The target was a DUF6682 family protein from Pseudomonas.

Target sequence: MNRGQLRERLRSAYLDDTAQPYLWEDDLLDSFLEEAQQEAAIRSRSLVDTLQLPLVKGQGNYTLADAVLDVTRFRVPGAGSLGRTSMEELDESGNWEQRQGRPTHYSFTSTQCSGDGVLIVYPAPGSDGAATLTVQRLPAALVDDNSEPELPAHQHLFLLDWAAHRAFSLRDSDAEDQARAAQHEGAFAAIFGERLDAKAMRKRAEKRPRQTKINTAWR

Starting minibinder sequence: SDEPTFAVARLDADGRPYIEDLLRVRIADGIAHVERRRAPRPLDEDEYELIERDDDYLLFRRRR

Backbone model:
């Protein structure tokens, strides 16, 4: 469904706001739909992509402009996938910042709401090269009524639960309804999950896996 | 400038490099800021040199 179709469905089926003058104008509902797709991606981490990164000789620190929430795999030709590490573990190894050579580890730290995470490659590359990243990212903005959410088609309608939650949460409006707002947020969370708090997000991003994914999947 | 540009390409049906994205790297205060822009077009091998190959992609650097 595109943004225009989502707004019309939201207005008619969720808000019952089809008679003018509207209780919620189109621009406001469109902003709630934008929030919905961003929130869905943050909570579910299901929007996965592959990015290529140029590795510059001697350069270990990188920022990514691609709205990256996390880097789940870092692969270098000839070396395979790098081990994930944290700043804390690197600091325990002493003079890590000045080491150059073939990369063996990466660290990624992101703020929950920024698109500009800090990626560390250790050791810093001894030569120019490339890496392939597997990332979890934010969707492209819905810029017009023809824009579609970067979600499976069967999940598009669940974005309306977030938008309805926001619409009924407006303080001091004629349409304020905290009970409906809570019900819709609960419905949204049932599909996309809950927000992790900032401490849990930092710990998850810094964690280095010690077990194989197969072993974890059977437990 | 001191902002190297790279091209991410794949081979087309004729086995020739075709650019998908351009990557510009700006280094400031010891940090490489990588910007990506979609720029689909045939790769000019006079303008770009191959620096790395992965199974799915080729990375080129713009010649100075």
């Amino acid at each position: 469904m595109n943004r225009g179709q989502l707004r019309e469905r939201l207005r008619s089926a969720y808000l019952d706001d089809t008679a003018q003058p509207y209780l919620w104008e189109d621009d406001l509902l469109d902003s709630f739909l934008e929030e919905a797709q961003q929130e869905a991606a943050i909570r579910s981490r299901s929007l996965v992509d592959t990015l290529q990164l140029p590795l510059v000789k001697g350069q270990g620190n990188y920022t990514l402009a691609d709205a990256v929430l996390d880097v789940t795999r870092f692969r270098v030709p000839g070396a395979g996938s790098l081990g994930r590490t944290s700043m804390e573990e690197l600091d325990e190894s002493g003079n890590w910042e000045q080491r150059q050579g073939r990369p063996t580890h990466y660290s990624f730290t992101s703020t929950q709401c920024s698109g500009d995470g800090v990626l560390i490659v250790y050791p810093a590359p001894g030569s120019d090269g490339a890496a392939t990243l597997t990332v979890q990212r934010l969707p492209a903005a819905l810029v017009d009524d023809n824009s579609e959410p970067e979600l499976p088609a069967h999940q598009h309608l669940f974005l309306l639960d977030w938008a309805a939650h926001r619409a009924f949460s407006l303080r001091d409006s004629d349409a304020e309804d905290q009970a409906r707002a809570a019900q819709h947020e609960g419905a949204f969370a049932a599909i996309f999950g809950e927000r992790l708090d900032a401490k849990a997000m930092r710990k998850r991003a810094e964690k280095r896996p010690r077990q194989t994914k197969i072993n974890t999947a059977w437990r | 400038s001191d902002e190297p540009t790279f091209a991410v390409a794949r081979l087309d049906a004729d086995g020739r490099p075709y650019i998908e994205d351009l990557l510009r790297v700006r280094i400031a205060d010891g940090i490489a800021h990588v910007e990506r822009r979609r720029a689909p077009r045939p790769l000019d091998e006079d303008e770009y040199e191959l620096i790395e190959r992965d199974d799915d992609y080729l990375l080129f650097r713009r010649r100075r």

All structures and all changes in binding described here were computed predictions, and none was checked by experiment.

The first step combined I31T, in the binder's third strand, with D56T in a loop, and the design ranked about level with the start. Threonine, branched like isoleucine but smaller and more polar, rested against the same target residues, Asn61 and Tyr62. Position 56 made no lasting contact in either form. A salt bridge from binder Asp54 to target Arg75 disappeared without evident cost, and the starting design remained the incumbent.

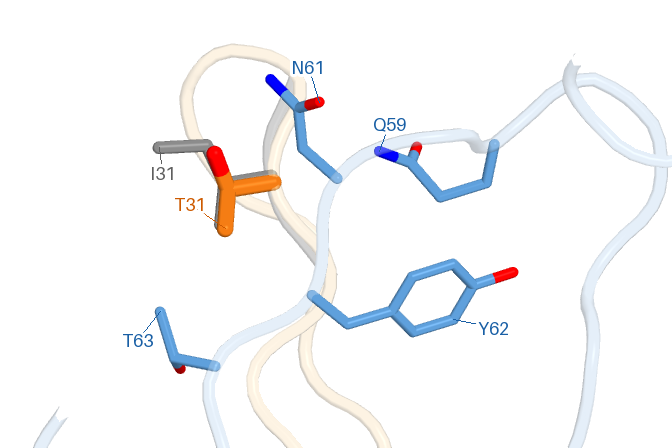
I31T is shown with target Asn61, Tyr62 and Thr63, the old side chain in gray, the new one in orange and the target residues in blue. In every panel, a dashed line is a polar contact in that particular model; the text follows the consensus of the predictions, so the two can differ.

V34Y, also in the third strand, made the design far less likely to bind, by the model. Val34 had nestled against target Leu53 and Pro54 while its backbone hydrogen-bonded to those of Thr63 and Ala65. With tyrosine there, the binder could not be placed reliably on the target. Paired backbones leave little freedom to make room, so the ring was probably too large for the site.

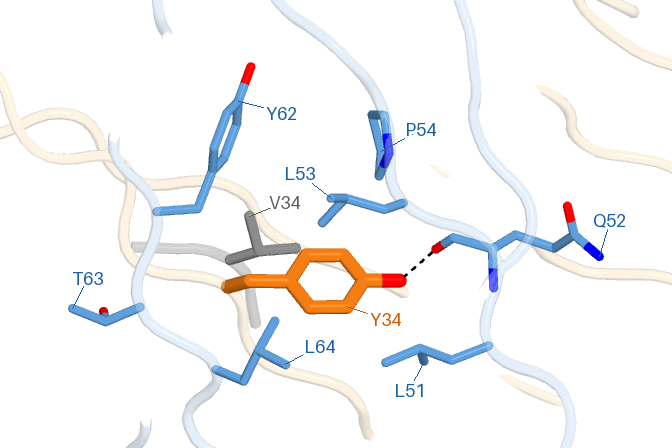
V34Y is shown among target Leu53, Pro54, Thr63 and Leu64.

Next came I27G in the second strand and G30H in the adjoining loop, a pair that ranked far lower. Ile27 had leaned on target Gln59, and Gly30 had grazed Gln59 and Asn61; the variant had no well-defined binding position. Removing a nonpolar side chain may have cost packing, and replacing a loop glycine may have strained the turn, but the two effects could not be separated.

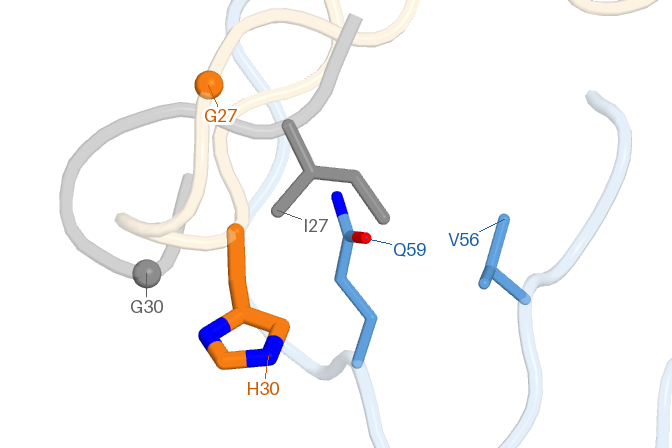
I27G and G30H appear with target Val56 and Gln59.

With E20D in the second strand and L59Y in the fifth, the design ranked higher. Leu59 had lain against target Pro54 and Ala130, whereas Tyr59 met Gln52 and Ala130 and hydrogen-bonded to Thr132. A ring tipped with a hydroxyl plausibly suited this partly polar surface. Position 20 had no steady contact before or after, making L59Y the likelier cause, although it was not tested alone. Elsewhere, binder Phe6 and Val25 gained contact with target Val56, and binder Ile51 with Asp128, while binder Val34 lost its Leu53 contact and its backbone bonds to Thr63 and Ala65. Both substitutions passed into the new incumbent.

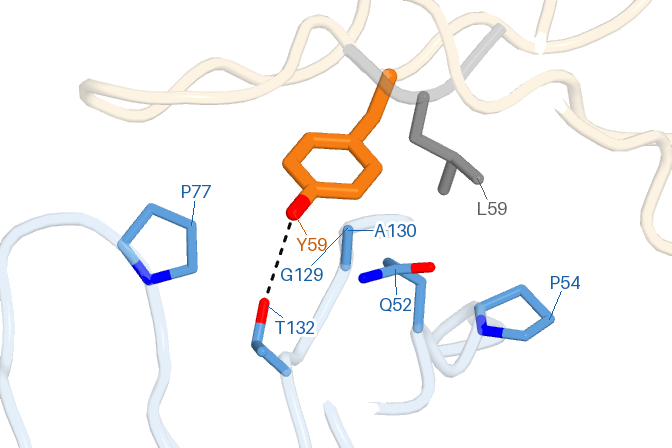
L59Y is shown with target Gln52, Pro54, Ala130 and Thr132.

Pairing I27L with E52I, in the fourth strand, lowered the ranking. Leu27 settled against target Gln59, which Ile27 only brushed in the incumbent, and Ile52 kept the glutamate's contact with target Pro77. Binder Val34 recovered its Leu53 contact and its bond to Thr63, but binder Ile51 and Arg61 no longer pressed against target Asp128. Those losses may have outweighed the gains, and the pair was dropped.

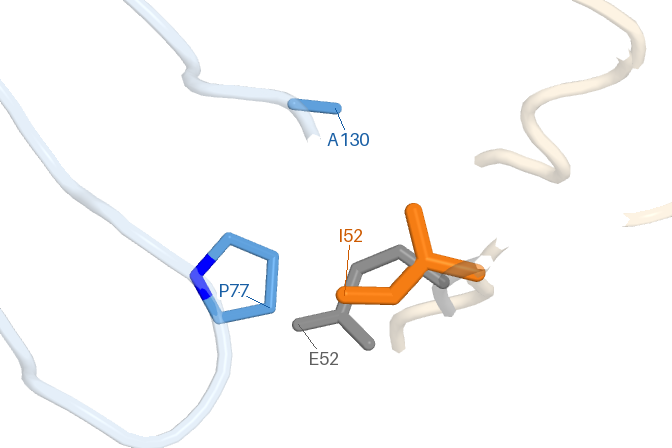
E52I appears beside target Pro77 and Ala130.

The sixth step, V25I in the second strand with I51V in the fourth, ranked far below the incumbent. Val25 had touched target Pro54 and Val56, and Ile51 had covered Asp128 and Gly129. Although one side chain gained only a carbon and the other lost one, no dependable complex was predicted. Crowding at position 25 or a gap at 51 could have been responsible.

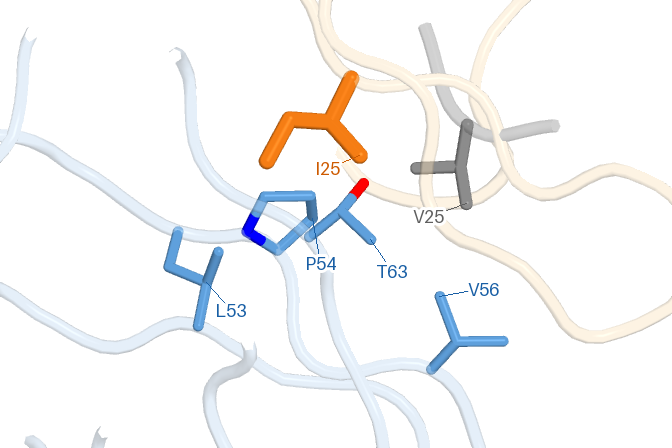
V25I, laid onto the incumbent's pose, is shown with target Pro54 and Val56.

V8H in the first strand and D54V in a loop left the design much less likely to bind, by the model. Val8 had sat against target Gln52 and Asp54 against target Pro77, and the variant's placement became uncertain. Histidine is larger and more polar than valine, while valine generally suits turns less well than aspartate, so either substitution might have disturbed the fit.

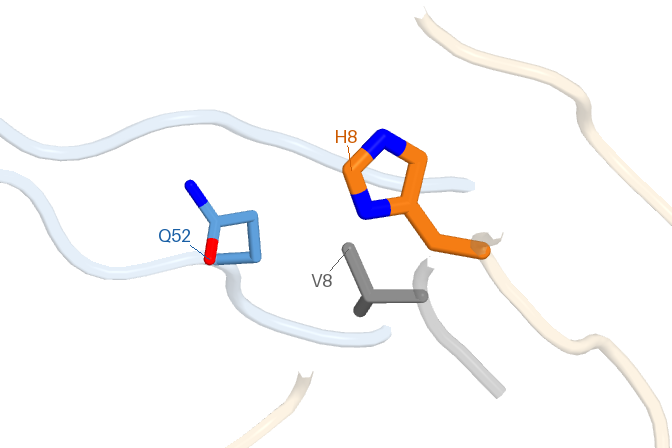
V8H is overlaid on the incumbent's pose next to target Gln52.

A step combining R36Y in the third strand with R53Y in the fourth ranked far lower. Arg36 had hydrogen-bonded to the backbone of target Gln52, whereas Arg53 had only skimmed target Pro77. The model found no convincing arrangement for the variant. Losing arginine's long, flexible hydrogen-bond donor at position 36 seemed the more direct explanation, though an effect of Tyr53 could not be excluded.

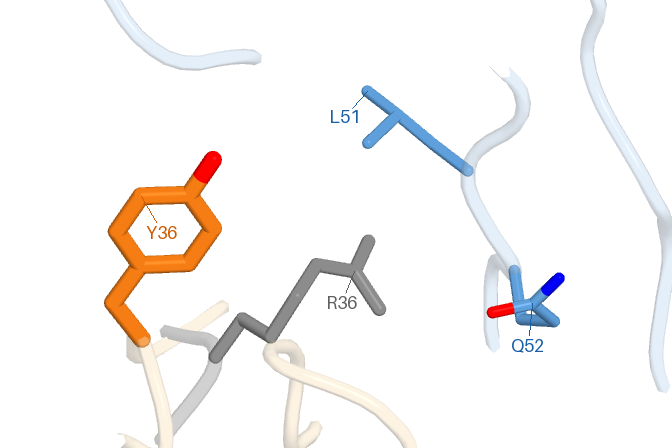
R36Y is superimposed on the incumbent's pose with target Leu51 and Gln52.

I31T was then tried with R38K, farther along the third strand, and by the model this design was more likely to bind. Thr31 kept the contacts with target Asn61 and Tyr62, and neither residue at position 38 engaged the target steadily. Between them, binder Val34 regained its backbone hydrogen bonds to target Thr63 and Ala65. Fuller strand pairing may have accounted for the gain, but the substituted residues' own contacts did not explain it, and I31T had earlier been part of a neutral step. Both substitutions were carried forward.

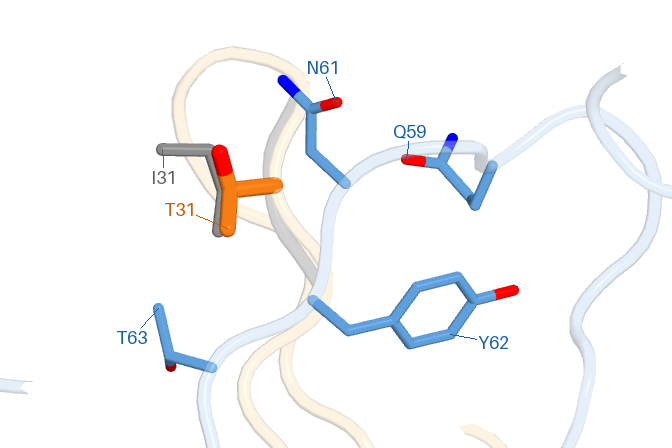
I31T appears with target Gln59, Asn61, Tyr62 and Thr63.

F6Y in the first strand, together with the loop substitution D54N, sent the ranking sharply lower. Phe6 had spanned target Pro54, Val56 and Asp128, but Tyr6 retained only Pro54. Asn54 made glancing contact with target Pro77 and Thr132, where aspartate had rested firmly on Pro77. Binder Val25 also lost target Val56, and binder Ile51 lost Gly129. The added hydroxyl may have displaced the ring from a largely nonpolar patch, although D54N could have shared the blame.

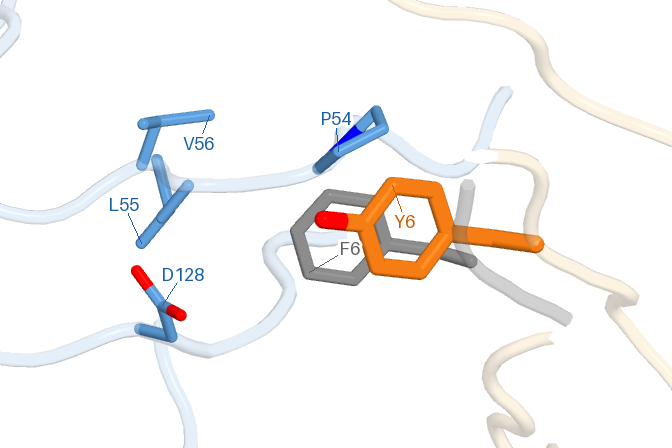
F6Y is shown with target Pro54, Val56 and Asp128.

The variant carrying R36N and E52R was far less likely to bind, by the model. In the incumbent, Arg36 lay along target Leu51, hydrogen-bonded to the Gln52 backbone and formed a salt bridge with Asp66, while Glu52 touched target Pro77. No trustworthy binding geometry remained. Short, neutral asparagine was unlikely to replace arginine's reach and charge, and the charge reversal at position 52 may have added to the damage.

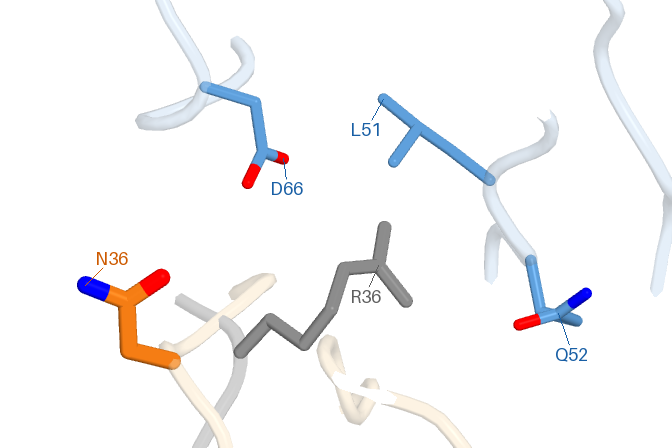
R36N, placed on the incumbent's pose, appears with target Leu51, Gln52 and Asp66.

The twelfth step made a single substitution, P4R in the first strand, and ranked higher. Proline had made no persistent contact, whereas arginine lightly reached target Val56 and Asp128. Attraction to the acidic Asp128 may have helped, as may relieving a strand of proline, though such faint contacts were not a full explanation. Binder Glu35 gained contact with target Ala65, while binder Phe6 lost Asp128 and Val25 lost Val56. This design became the incumbent.

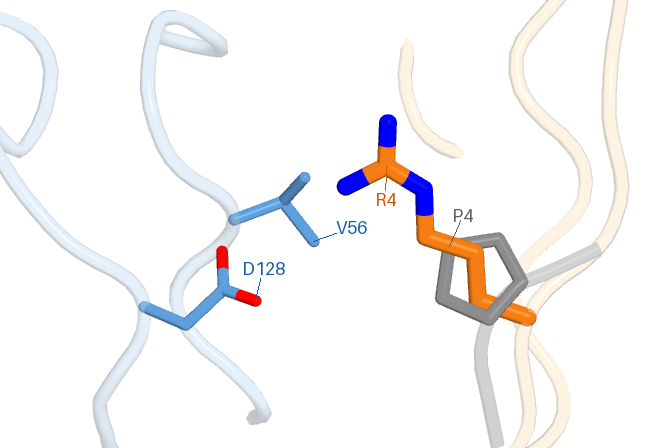
P4R is shown near target Val56 and Asp128.

A32I in the third strand, accompanied by E52Y, ranked far lower. Ile32 preserved alanine's backbone bonds to target Asn61 and Thr63 and its contact with Tyr62, and it also reached Val56 and Gln59. Tyr52 met target Ala130 instead of Pro77. Binder Val34 picked up target Leu53, and Arg36 formed a salt bridge to target Asp49 and a hydrogen bond to the Thr50 backbone. However, binder Phe6 came away from Pro54 and Val56, and binder Leu23 from Gln52. The added bulk may have shifted the sheet, making new contacts at the expense of more valuable ones.

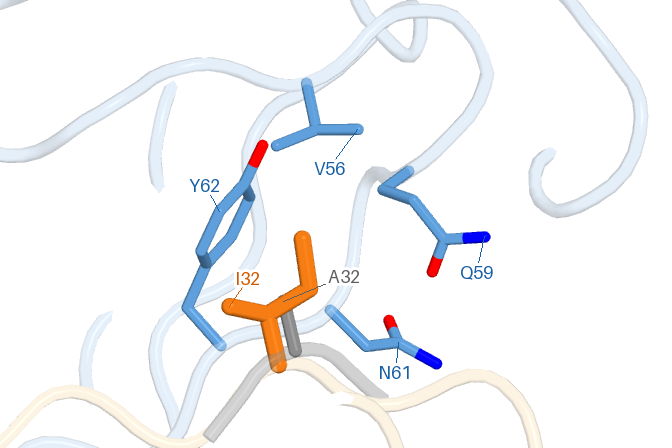
A32I appears among target Val56, Gln59, Asn61 and Tyr62.

With V25Q and E52I, binding became much less likely, by the model. Val25 had rested on target Pro54 and Glu52 on target Pro77, and the variant could not be positioned with any certainty. An earlier design containing E52I had still formed a defined complex, so suspicion fell more on the longer, polar glutamine beside the nonpolar Pro54, though neither substitution was isolated.

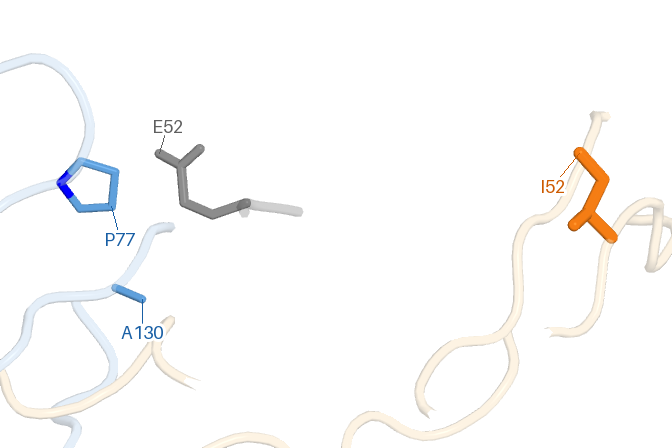
E52I is laid onto the incumbent's pose beside target Pro77 and Ala130.

E35M in the third strand and Y57N in the fifth left the ranking essentially unchanged. Glu35 had lain against target Ala65 and Tyr57 against target Gln52, and both replacements made only marginal contact with the same partners. These contacts therefore appeared to contribute little, and the incumbent was retained.

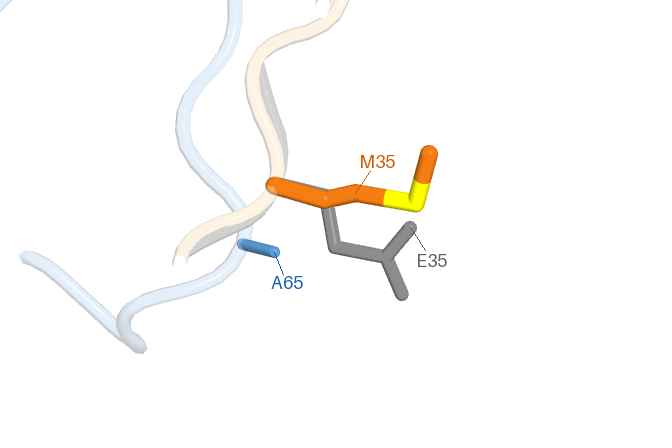
E35M is shown beside target Ala65.

The best design overall came from the twelfth step. It carried P4R, E20D, I31T, R38K and L59Y, ranked far higher than the start, and had a confidently predicted interface.

Final minibinder sequence: SDERTFAVARLDADGRPYIDDLLRVRIADGTAHVERRKAPRPLDEDEYELIERDDDYLYFRRRR

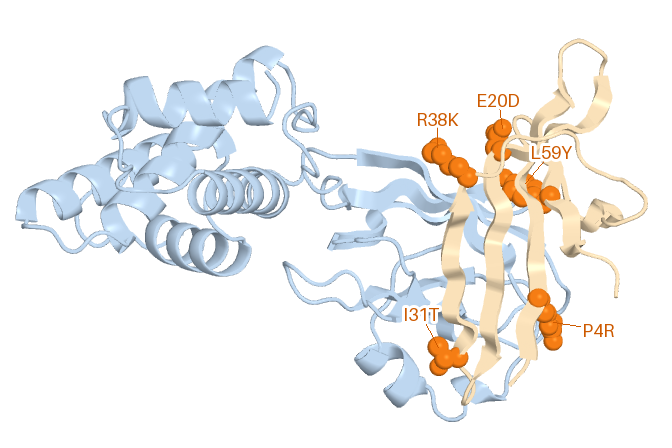
The whole final complex is shown with the target in pale blue, the binder in pale orange and the side chains that differ from the start as orange spheres.

Taken together, the predictions favored a binder whose third strand paired, through the backbones of Ala32 and Val34, with target Asn61, Thr63 and Ala65, keeping both side chains small. Beside it, nonpolar Phe6, Leu23, Val25 and Val34 gathered around target Pro54. The preferred designs kept a long, positive side chain at position 36 for target Asp66 and the Gln52 backbone, with binder Ile51 and Arg61 at target Asp128. Arginine was favored over proline at position 4. Tyrosine at 59, bonding to target Thr132, and threonine at 31 belonged to higher-ranking designs, though each arrived with a second substitution.

The clearest thing to avoid, by the model, was a bulky ring at binder position 34. Paired substitutions also argued, less directly, against enlarging residues 8, 25 or 32, adding a hydroxyl to Phe6, stripping the side chain from position 27, or replacing Gly30, Arg36 or Glu52. Extra contacts were not favored when they came with a looser fit around target Pro54 and Val56.